The target is a symmetrical bis(5'-nucleosyl)-tetraphosphatase from a Chloroflexota bacterium, or possibly one domain of it: MSELLKKLNEYLNGLPIQLQDHLHRTAKLGRELSILHEVNEEKVFVSCIAHDIAKKLNNDEILEESIQNKLTISFEEEKSPILMHGPLAAFWLRKKFKCKDQEIIDSVFFHTTGRPYMSQIEKVVFLADKVEPQKVESNPDLLEVLDVCQSDLDLAIFKYLEMKIRQLLNQGVIIHPLAIEARNFYMK

The starting design is an 85-residue minibinder: MSVSKAEIEQMTRKQIADLMEAAIDAEDVELTVKILNFEGPHLVEDYGEIYRIAVRKLKSAPETPETNEMKKALIASLFGHSANQ

Computed backbone of the complex, before any changes:
């Protein structure tokens, strides 16, 4: 685990500073949520640090890299290649960083959309990415999601996805089916 | 239970952990808050241990006005107030 984190930290130094700062803010909140919910702190922290490493690439590069490595690309992901940044980062974790921990890999893979039956690690990583302090500063409506995170991870996930899906519908942009499936799963 | 910040500063990590457990068991809100807000150099190596103890103890504690106040203090400290490193 510490060797994986050491490699990730070296890789992070080559990323744009704004992306580095997002990863560190997410990891800090992820650790705090892990302590509160008694979830594996080390796995959450590493997953948070890794979750957006493919965002160094632009949309065309993400798609090209995904095709070259024979990753499964859905219709929605082909139309909006940024949706592959989680799957591509998870692939890099396995192949470039030699990560063998499936819980870490899955937390990175599904961090954008969520999914039904998320592990506790996946839930914390998903939420930490969505409500880290800069995200809440930029959208104060997320404060309600952050407050709920402190007591009920599943309800927080549902509330976030409700807000996000409404936003995407209003913008007329493609919605990944996993986000809808996750929203329905975490509904009361 | 009256323990000063100077006394806490001189304690080992184990002594502070034992003190946190005792403070929660005694429903001593003032001491619990004092430990949560402590910023001593000998806590740097595993800052999270004190929070993990507090979470474990308070999750299993009976709901009283004192334990509810300690839970609120724990959350406030963990997510942004006196937590350091």
């Amino acid at each position: 685990m510490s060797e994986l984190l050491k490699k990730l930290n070296e890789y992070l130094n080559g990323l744009p500073i704004q992306l580095q700062d997002h990863l560190h803010r997410t990891a800090k909140l992820g650790r705090e949520l892990s302590i509160l919910h008694e979830v594996n702190e080390e796995k959450v922290f590493v997953s948070c640090i890794a979750h957006d490493i493919a965002k160094k690439l632009n949309n065309d590069e993400i798609l090209e890299e995904s095709i070259q490595n024979k990753l499964t690309i859905s219709f929605e992901e082909e139309k909006s290649p940024i949706l592959m940044h989680g799957p591509l980062a998870a692939f890099w974790l396995r192949k470039k960083f030699k990560c063998k921990d499936q819980e870490i890999i899955d937390s990175v893979f599904f961090h954008t959309t969520g999914r039904p039956y998320m592990s506790q690690i996946e839930k914390v990583v998903f939420l930490a990415d969505k409500v880290e302090p800069q995200k809440v500063e930029s959208n104060p409506d997320l404060l309600e999601v952050l407050d709920v995170c402190q007591s009920d991870l599943d309800l927080a996930i549902f509330k976030y996805l409700e807000m996000k899906i409404r936003q995407l519908l209003n913008q007329g942009v493609i919605i990944h089916p996993l986000a809808i499936e996750a929203r329905n799963f975490y509904m009361k | 239970m009256s323990v000063s910040k100077a006394e806490i500063e001189q304690m080992t990590r184990k002594q502070i952990a034992d003190l946190m457990e005792a403070a929660i068991d005694a429903e001593d809100v003032e001491l619990t808050v004092k430990i949560l807000n402590f910023e001593g150099p000998h806590l740097v190596e595993d800052y999270g241990e004190i929070y993990r103890i507090a979470v474990r103890k308070l999750k299993s504690a009976p709901e009283t006005p004192e334990t509810n106040e300690m839970k609120k203090a724990l959350i406030a400290s963990l997510f942004g107030h006196s937590a350091n490193q």

The target site is mostly helical. It offers hydrophobic Leu29, Leu33, Ile35 and Leu36 among polar or charged Arg31, Glu32, His37, Glu38, Glu41 and Gln150, and the binder meets it with helices 4 and 5. All structures and effects on binding here are computational predictions, not measurements. Each mutant of the binder is compared with the parent sequence, the best design so far.

Binder Arg52 forms a salt bridge with target Glu41 while lying near the like-charged target Arg31, and binder Ile75 rests against target Gln150. Does the R52E/I75V mutant bind better or worse?

Far worse, by prediction. It has no reliable placement on the target. Reversing the charge probably turns attraction to Glu41 into repulsion, though the shorter valine may also cost packing.

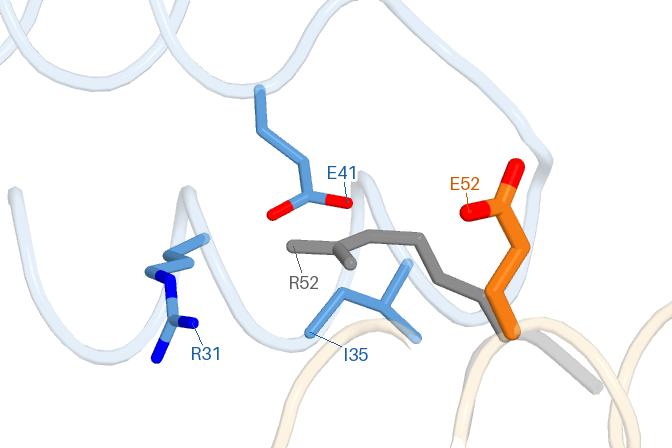
R52E with target Arg31, Ile35 and Glu41, showing the old side chain in gray, the new one in orange and target residues in blue. These views use one predicted model apiece and draw its polar contacts as dashes; only those that persist from model to model count as bonds in the text.

Binder Gly48 grazes target Arg31 and Ile35, while binder Val55 nestles against target Ile35, Leu36 and Glu38. Do G48L and V55F hurt or help?

They hurt predicted binding badly, leaving the bound arrangement uncertain. Both add bulk, which may hold helix 4 away from the target.

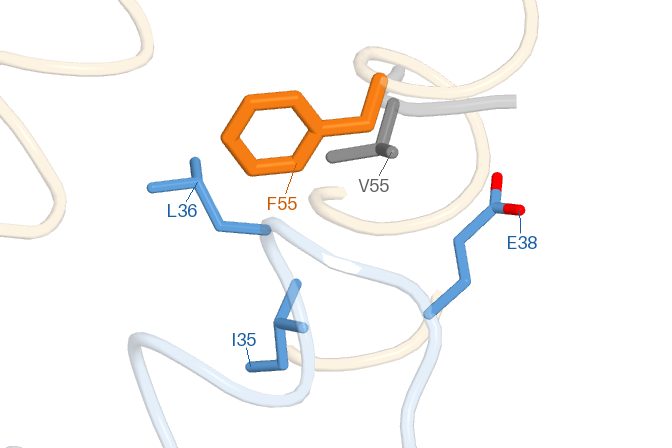
V55F beside target Ile35, Leu36 and Glu38.

Binder Ile75 touches target Gln150, and binder Phe79 lies against target Leu29, Glu32, Leu33, Leu36 and Gln150. Is I75Y with F79N enhancing, neutral or detrimental?

Strongly detrimental to computed affinity, with no convincing complex. A small, polar asparagine is probably a poor partner for three leucines, though the bulky tyrosine could share the blame.

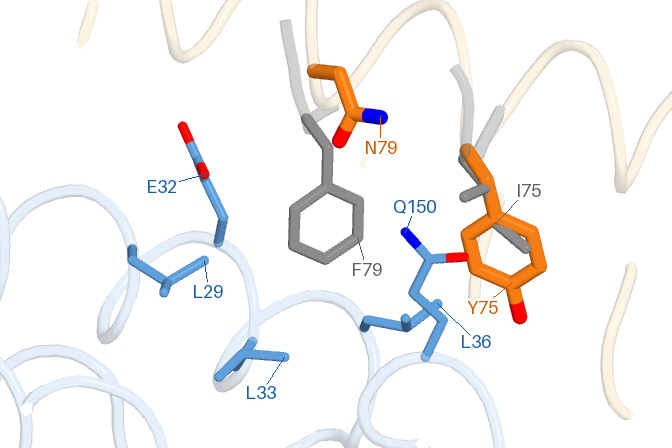
F79N and I75Y with target Leu29, Glu32, Leu33, Leu36 and Gln150.

Binder Tyr51 brushes target Ile35, and binder Leu78 sits against target Glu32, Ile35 and Leu36. Would Y51W/L78F bind better or worse than the parent sequence?

Worse; predicted binding drops. The binder docks differently, with Trp51 against target Leu143 and Asp147, and Phe78 against target Leu146 and Gln150. The larger side chains may fit the original arrangement poorly.

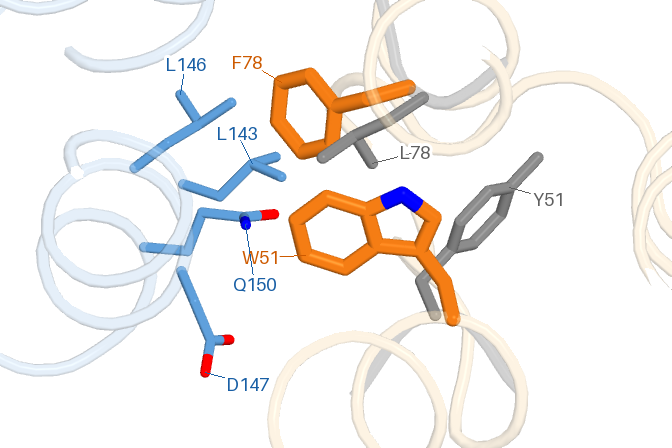
L78F and Y51W with target Leu143, Leu146, Asp147 and Gln150.

Binder Glu39 has no lasting contact with the target, and binder Arg56 only just reaches target Glu38. Do E39I and R56K hurt or help?

They help predicted binding, and this mutant becomes the parent sequence. Neither position gains a contact, but binder Arg52 no longer lies near target Arg31. Reduced repulsion could contribute, although neither mutation can be credited alone.

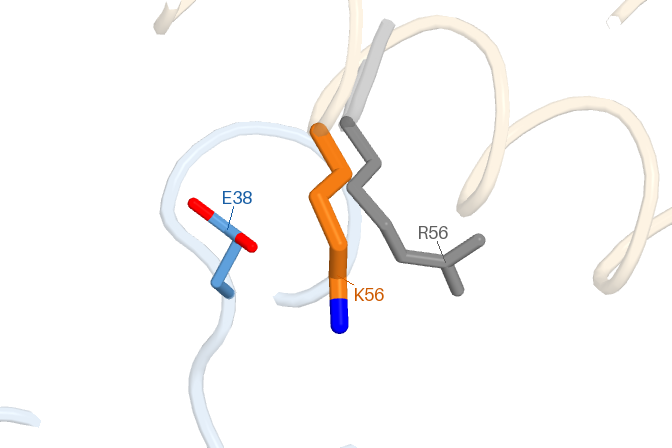
R56K next to target Glu38.

Binder Glu45 leans on target Arg31 and forms a salt bridge with it. Binder Lys59 pairs with target Glu38 and hydrogen-bonds to the backbone of target Leu36. How should E45P with K59F be classed?

As highly detrimental in the prediction, which yields no dependable pose. Neither replacement can form a salt bridge, and proline may also disturb helix 4.

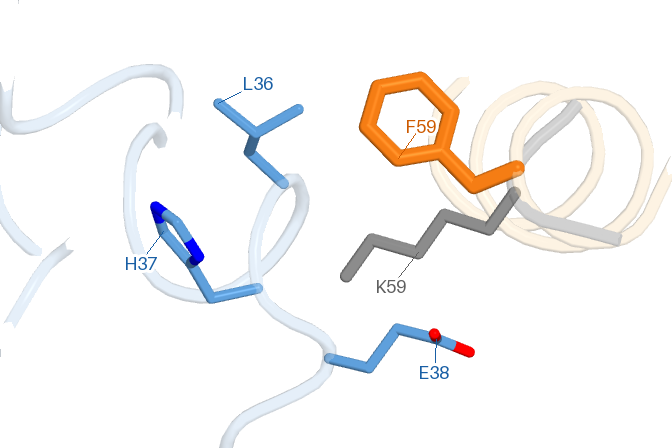
K59F with target Leu36, His37 and Glu38.

Binder Lys56 skims target Glu38, and binder Ile75 contacts target Gln150. Does binding rise or fall with K56R and I75D?

It is expected to fall steeply, and no clear docking emerges. Since the starting design tolerates Arg56, the likelier cause is aspartate, which brings a charge to a hydrophobic face of the binder.

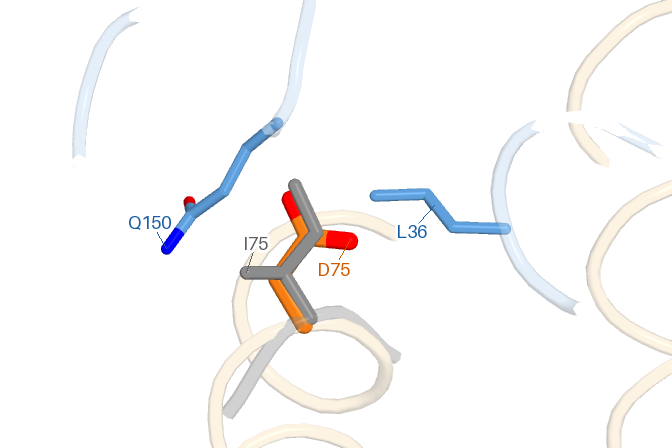
I75D beside target Leu36 and Gln150.

With binder Lys56 at the edge of target Glu38 and binder Phe79 against the target's leucines, do K56Y and F79V help or hurt?

They greatly hurt modelled binding, and the binder's position is unresolved. Valine is hydrophobic but probably too short to cover the surface that the phenyl ring spans. An effect of the tyrosine cannot be excluded.

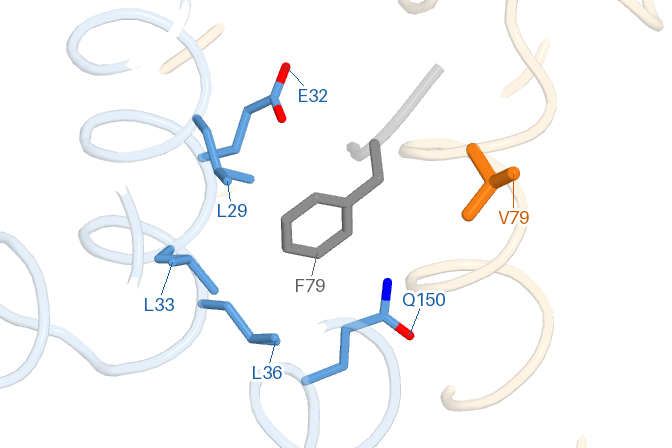
F79V with target Leu29, Glu32, Leu33, Leu36 and Gln150.

Binder Arg52 pairs with target Glu41, and binder Ile75 meets target Gln150. Is R52N/I75N enhancing, neutral or detrimental?

Severely detrimental to predicted affinity, with no trustworthy pose. Asparagine offers neither arginine's charge and reach nor isoleucine's nonpolar surface, so either loss could matter.

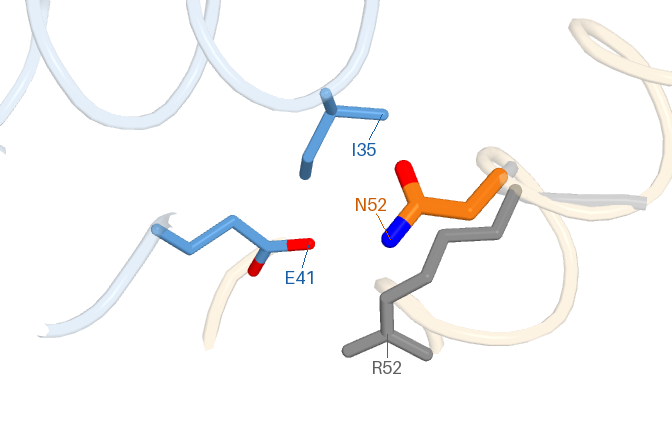
R52N near target Ile35 and Glu41.

Binder Val44 lightly touches target Arg31, Glu32 and Ile35, while binder Phe79 covers the target's leucine patch. Is V44L/F79R better or worse?

Much worse in computed binding. Leu44 settles against target Arg31 and Ile35, while Arg79 moves to target Leu146 and forms a salt bridge with target Asp147. Binder Ser82 gains hydrogen bonding to target Glu32, and binder Glu45 loses its packing against target Arg31. The new polar contacts apparently cannot make up for the lost packing, particularly on the leucines.

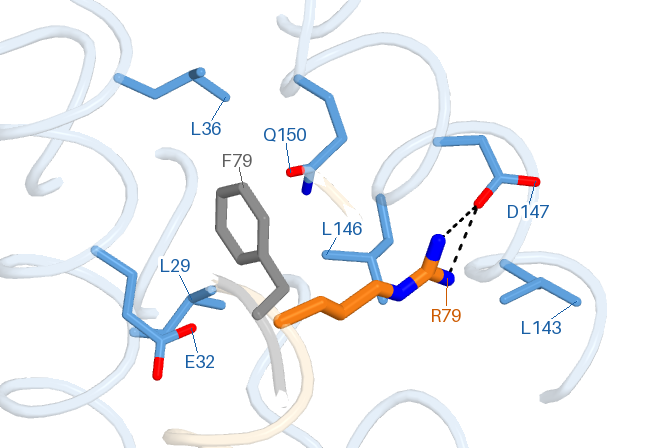
F79R with target Leu29, Glu32, Leu36, Leu146 and Asp147.

Binder Ile75 adjoins target Gln150, and binder Leu78 spans target Glu32, Ile35 and Leu36. Do I75T and L78I hurt or help?

They hurt sharply, according to the prediction. Thr75 still meets target Gln150, and binder Arg52 adds packing against target Glu41, but Ile78 keeps only target Glu32 and Leu36, losing Ile35. Isoleucine's different branching or threonine's polarity may matter, though these modest contact changes hardly explain so large a drop.

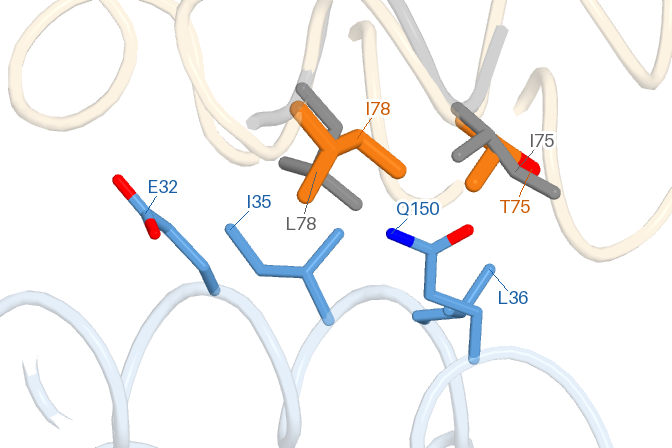
L78I and I75T with target Glu32, Ile35, Leu36 and Gln150.

Binder Val44 grazes target Arg31, Glu32 and Ile35, and binder Glu45 pairs with that arginine. How does V44M with E45G rate?

As very detrimental to expected affinity, with no settled binding mode. Glycine removes the salt bridge and may loosen the helix, while the longer methionine could crowd the site.

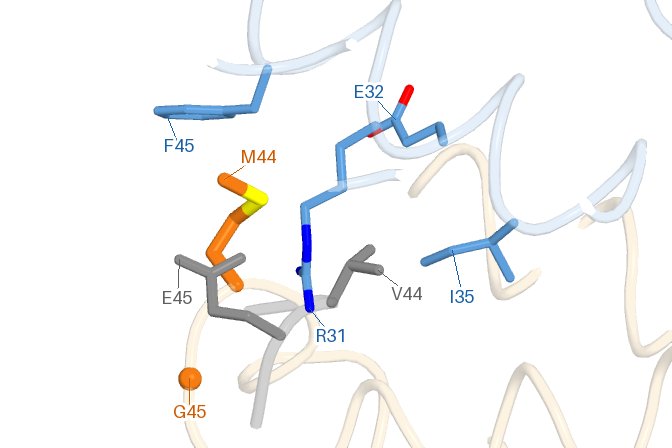
V44M and E45G with target Arg31, Glu32, Ile35 and Phe45.

Binder Tyr51 has a glancing contact with target Ile35, while binder Leu78 presses on target Glu32, Ile35 and Leu36. Does Y51L/L78S bind better or worse?

Far worse by computation, and the binder cannot be placed with confidence. Small, polar serine probably leaves the target's hydrophobic side chains uncovered, and losing the tyrosine may add to the cost.

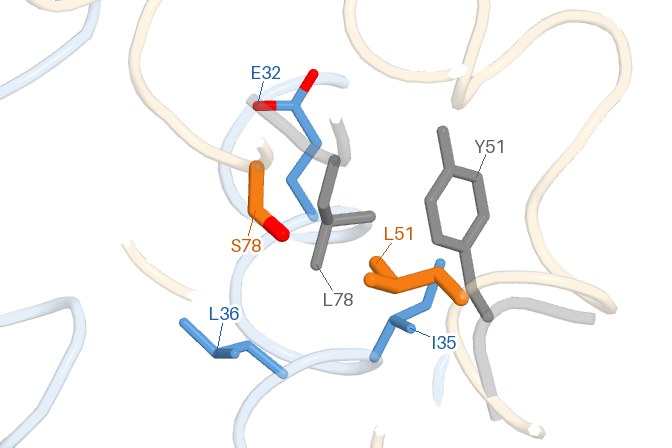
L78S and Y51L with target Glu32, Ile35 and Leu36.

Given binder Val44's light contacts and binder Glu45's salt bridge to target Arg31, do V44F and E45S help or hurt?

They hurt predicted binding heavily, and no credible complex forms. Serine, like proline and glycine, lacks the charge to pair with Arg31. That suggests a shared cause, though the phenyl ring may also be too large.

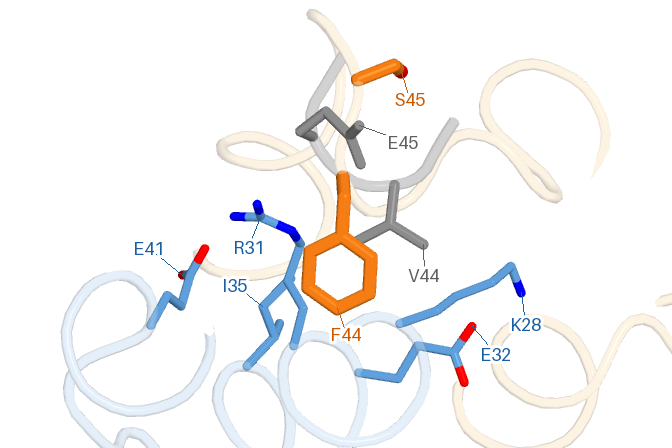
V44F and E45S with target Lys28, Arg31, Glu32, Ile35 and Glu41.

Neither binder Leu43, in a loop, nor binder Lys71, in helix 5, consistently touches the target. Is L43P with K71F enhancing, neutral or detrimental?

Enhancing for predicted affinity, so both mutations are kept. Pro43 makes no lasting contact, Phe71 just brushes target Leu36, and binder Ile75 shifts from target Gln150 to Leu36. Better burial of that leucine or a stiffer loop might explain the gain, but the two mutations are not tested separately.

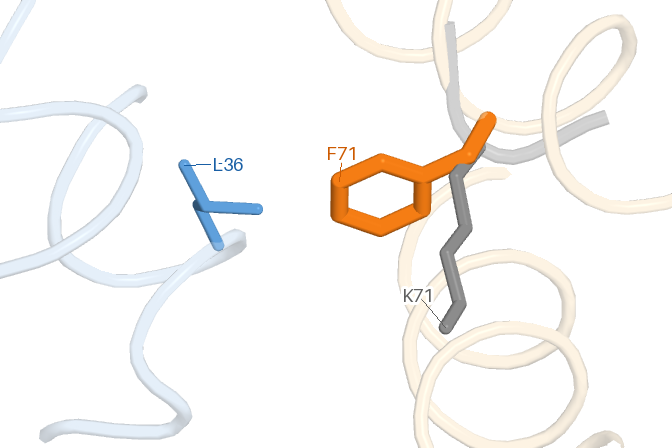
K71F beside target Leu36.

The best design overall carries E39I, L43P, R56K and K71F, and is predicted to bind far better than the start, with a confidently modelled interface: MSVSKAEIEQMTRKQIADLMEAAIDAEDVELTVKILNFIGPHPVEDYGEIYRIAVKKLKSAPETPETNEMFKALIASLFGHSANQ

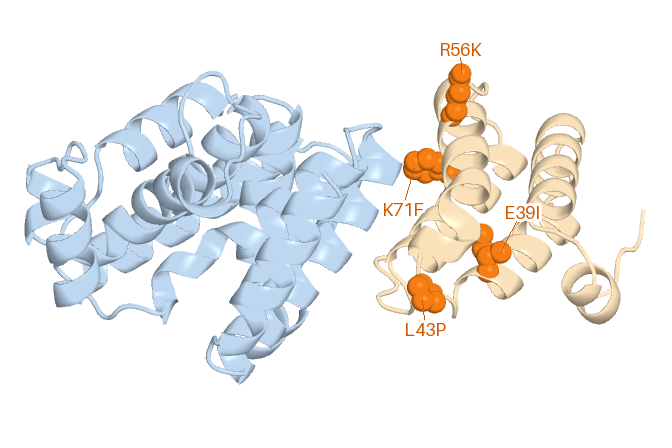
The final complex, with the target in pale blue, the binder in pale orange and side chains that differ from the start as orange spheres.

What does this target want from a binder?

The predictions favor a closely fitted hydrophobic center. Binder Phe79 supplies a broad ring for target Leu29, Leu33 and Leu36. The binder's compact Val55 and its Leu78 cover target Ile35 and Leu36, and its Ile75 adds nonpolar packing on Leu36. Around these they favor complementary charges: binder Glu45 for target Arg31, binder Arg52 for target Glu41, and binder Lys59 for target Glu38.

They disfavor removing those charges, putting polar or differently shaped side chains at binder positions 75, 78 and 79, and adding bulk at 44, 48 or 55. Because every mutation comes paired with another, each single preference is an inference. Both predicted gains come from leaving the main contact residues intact and changing positions at or beyond the rim of the interface.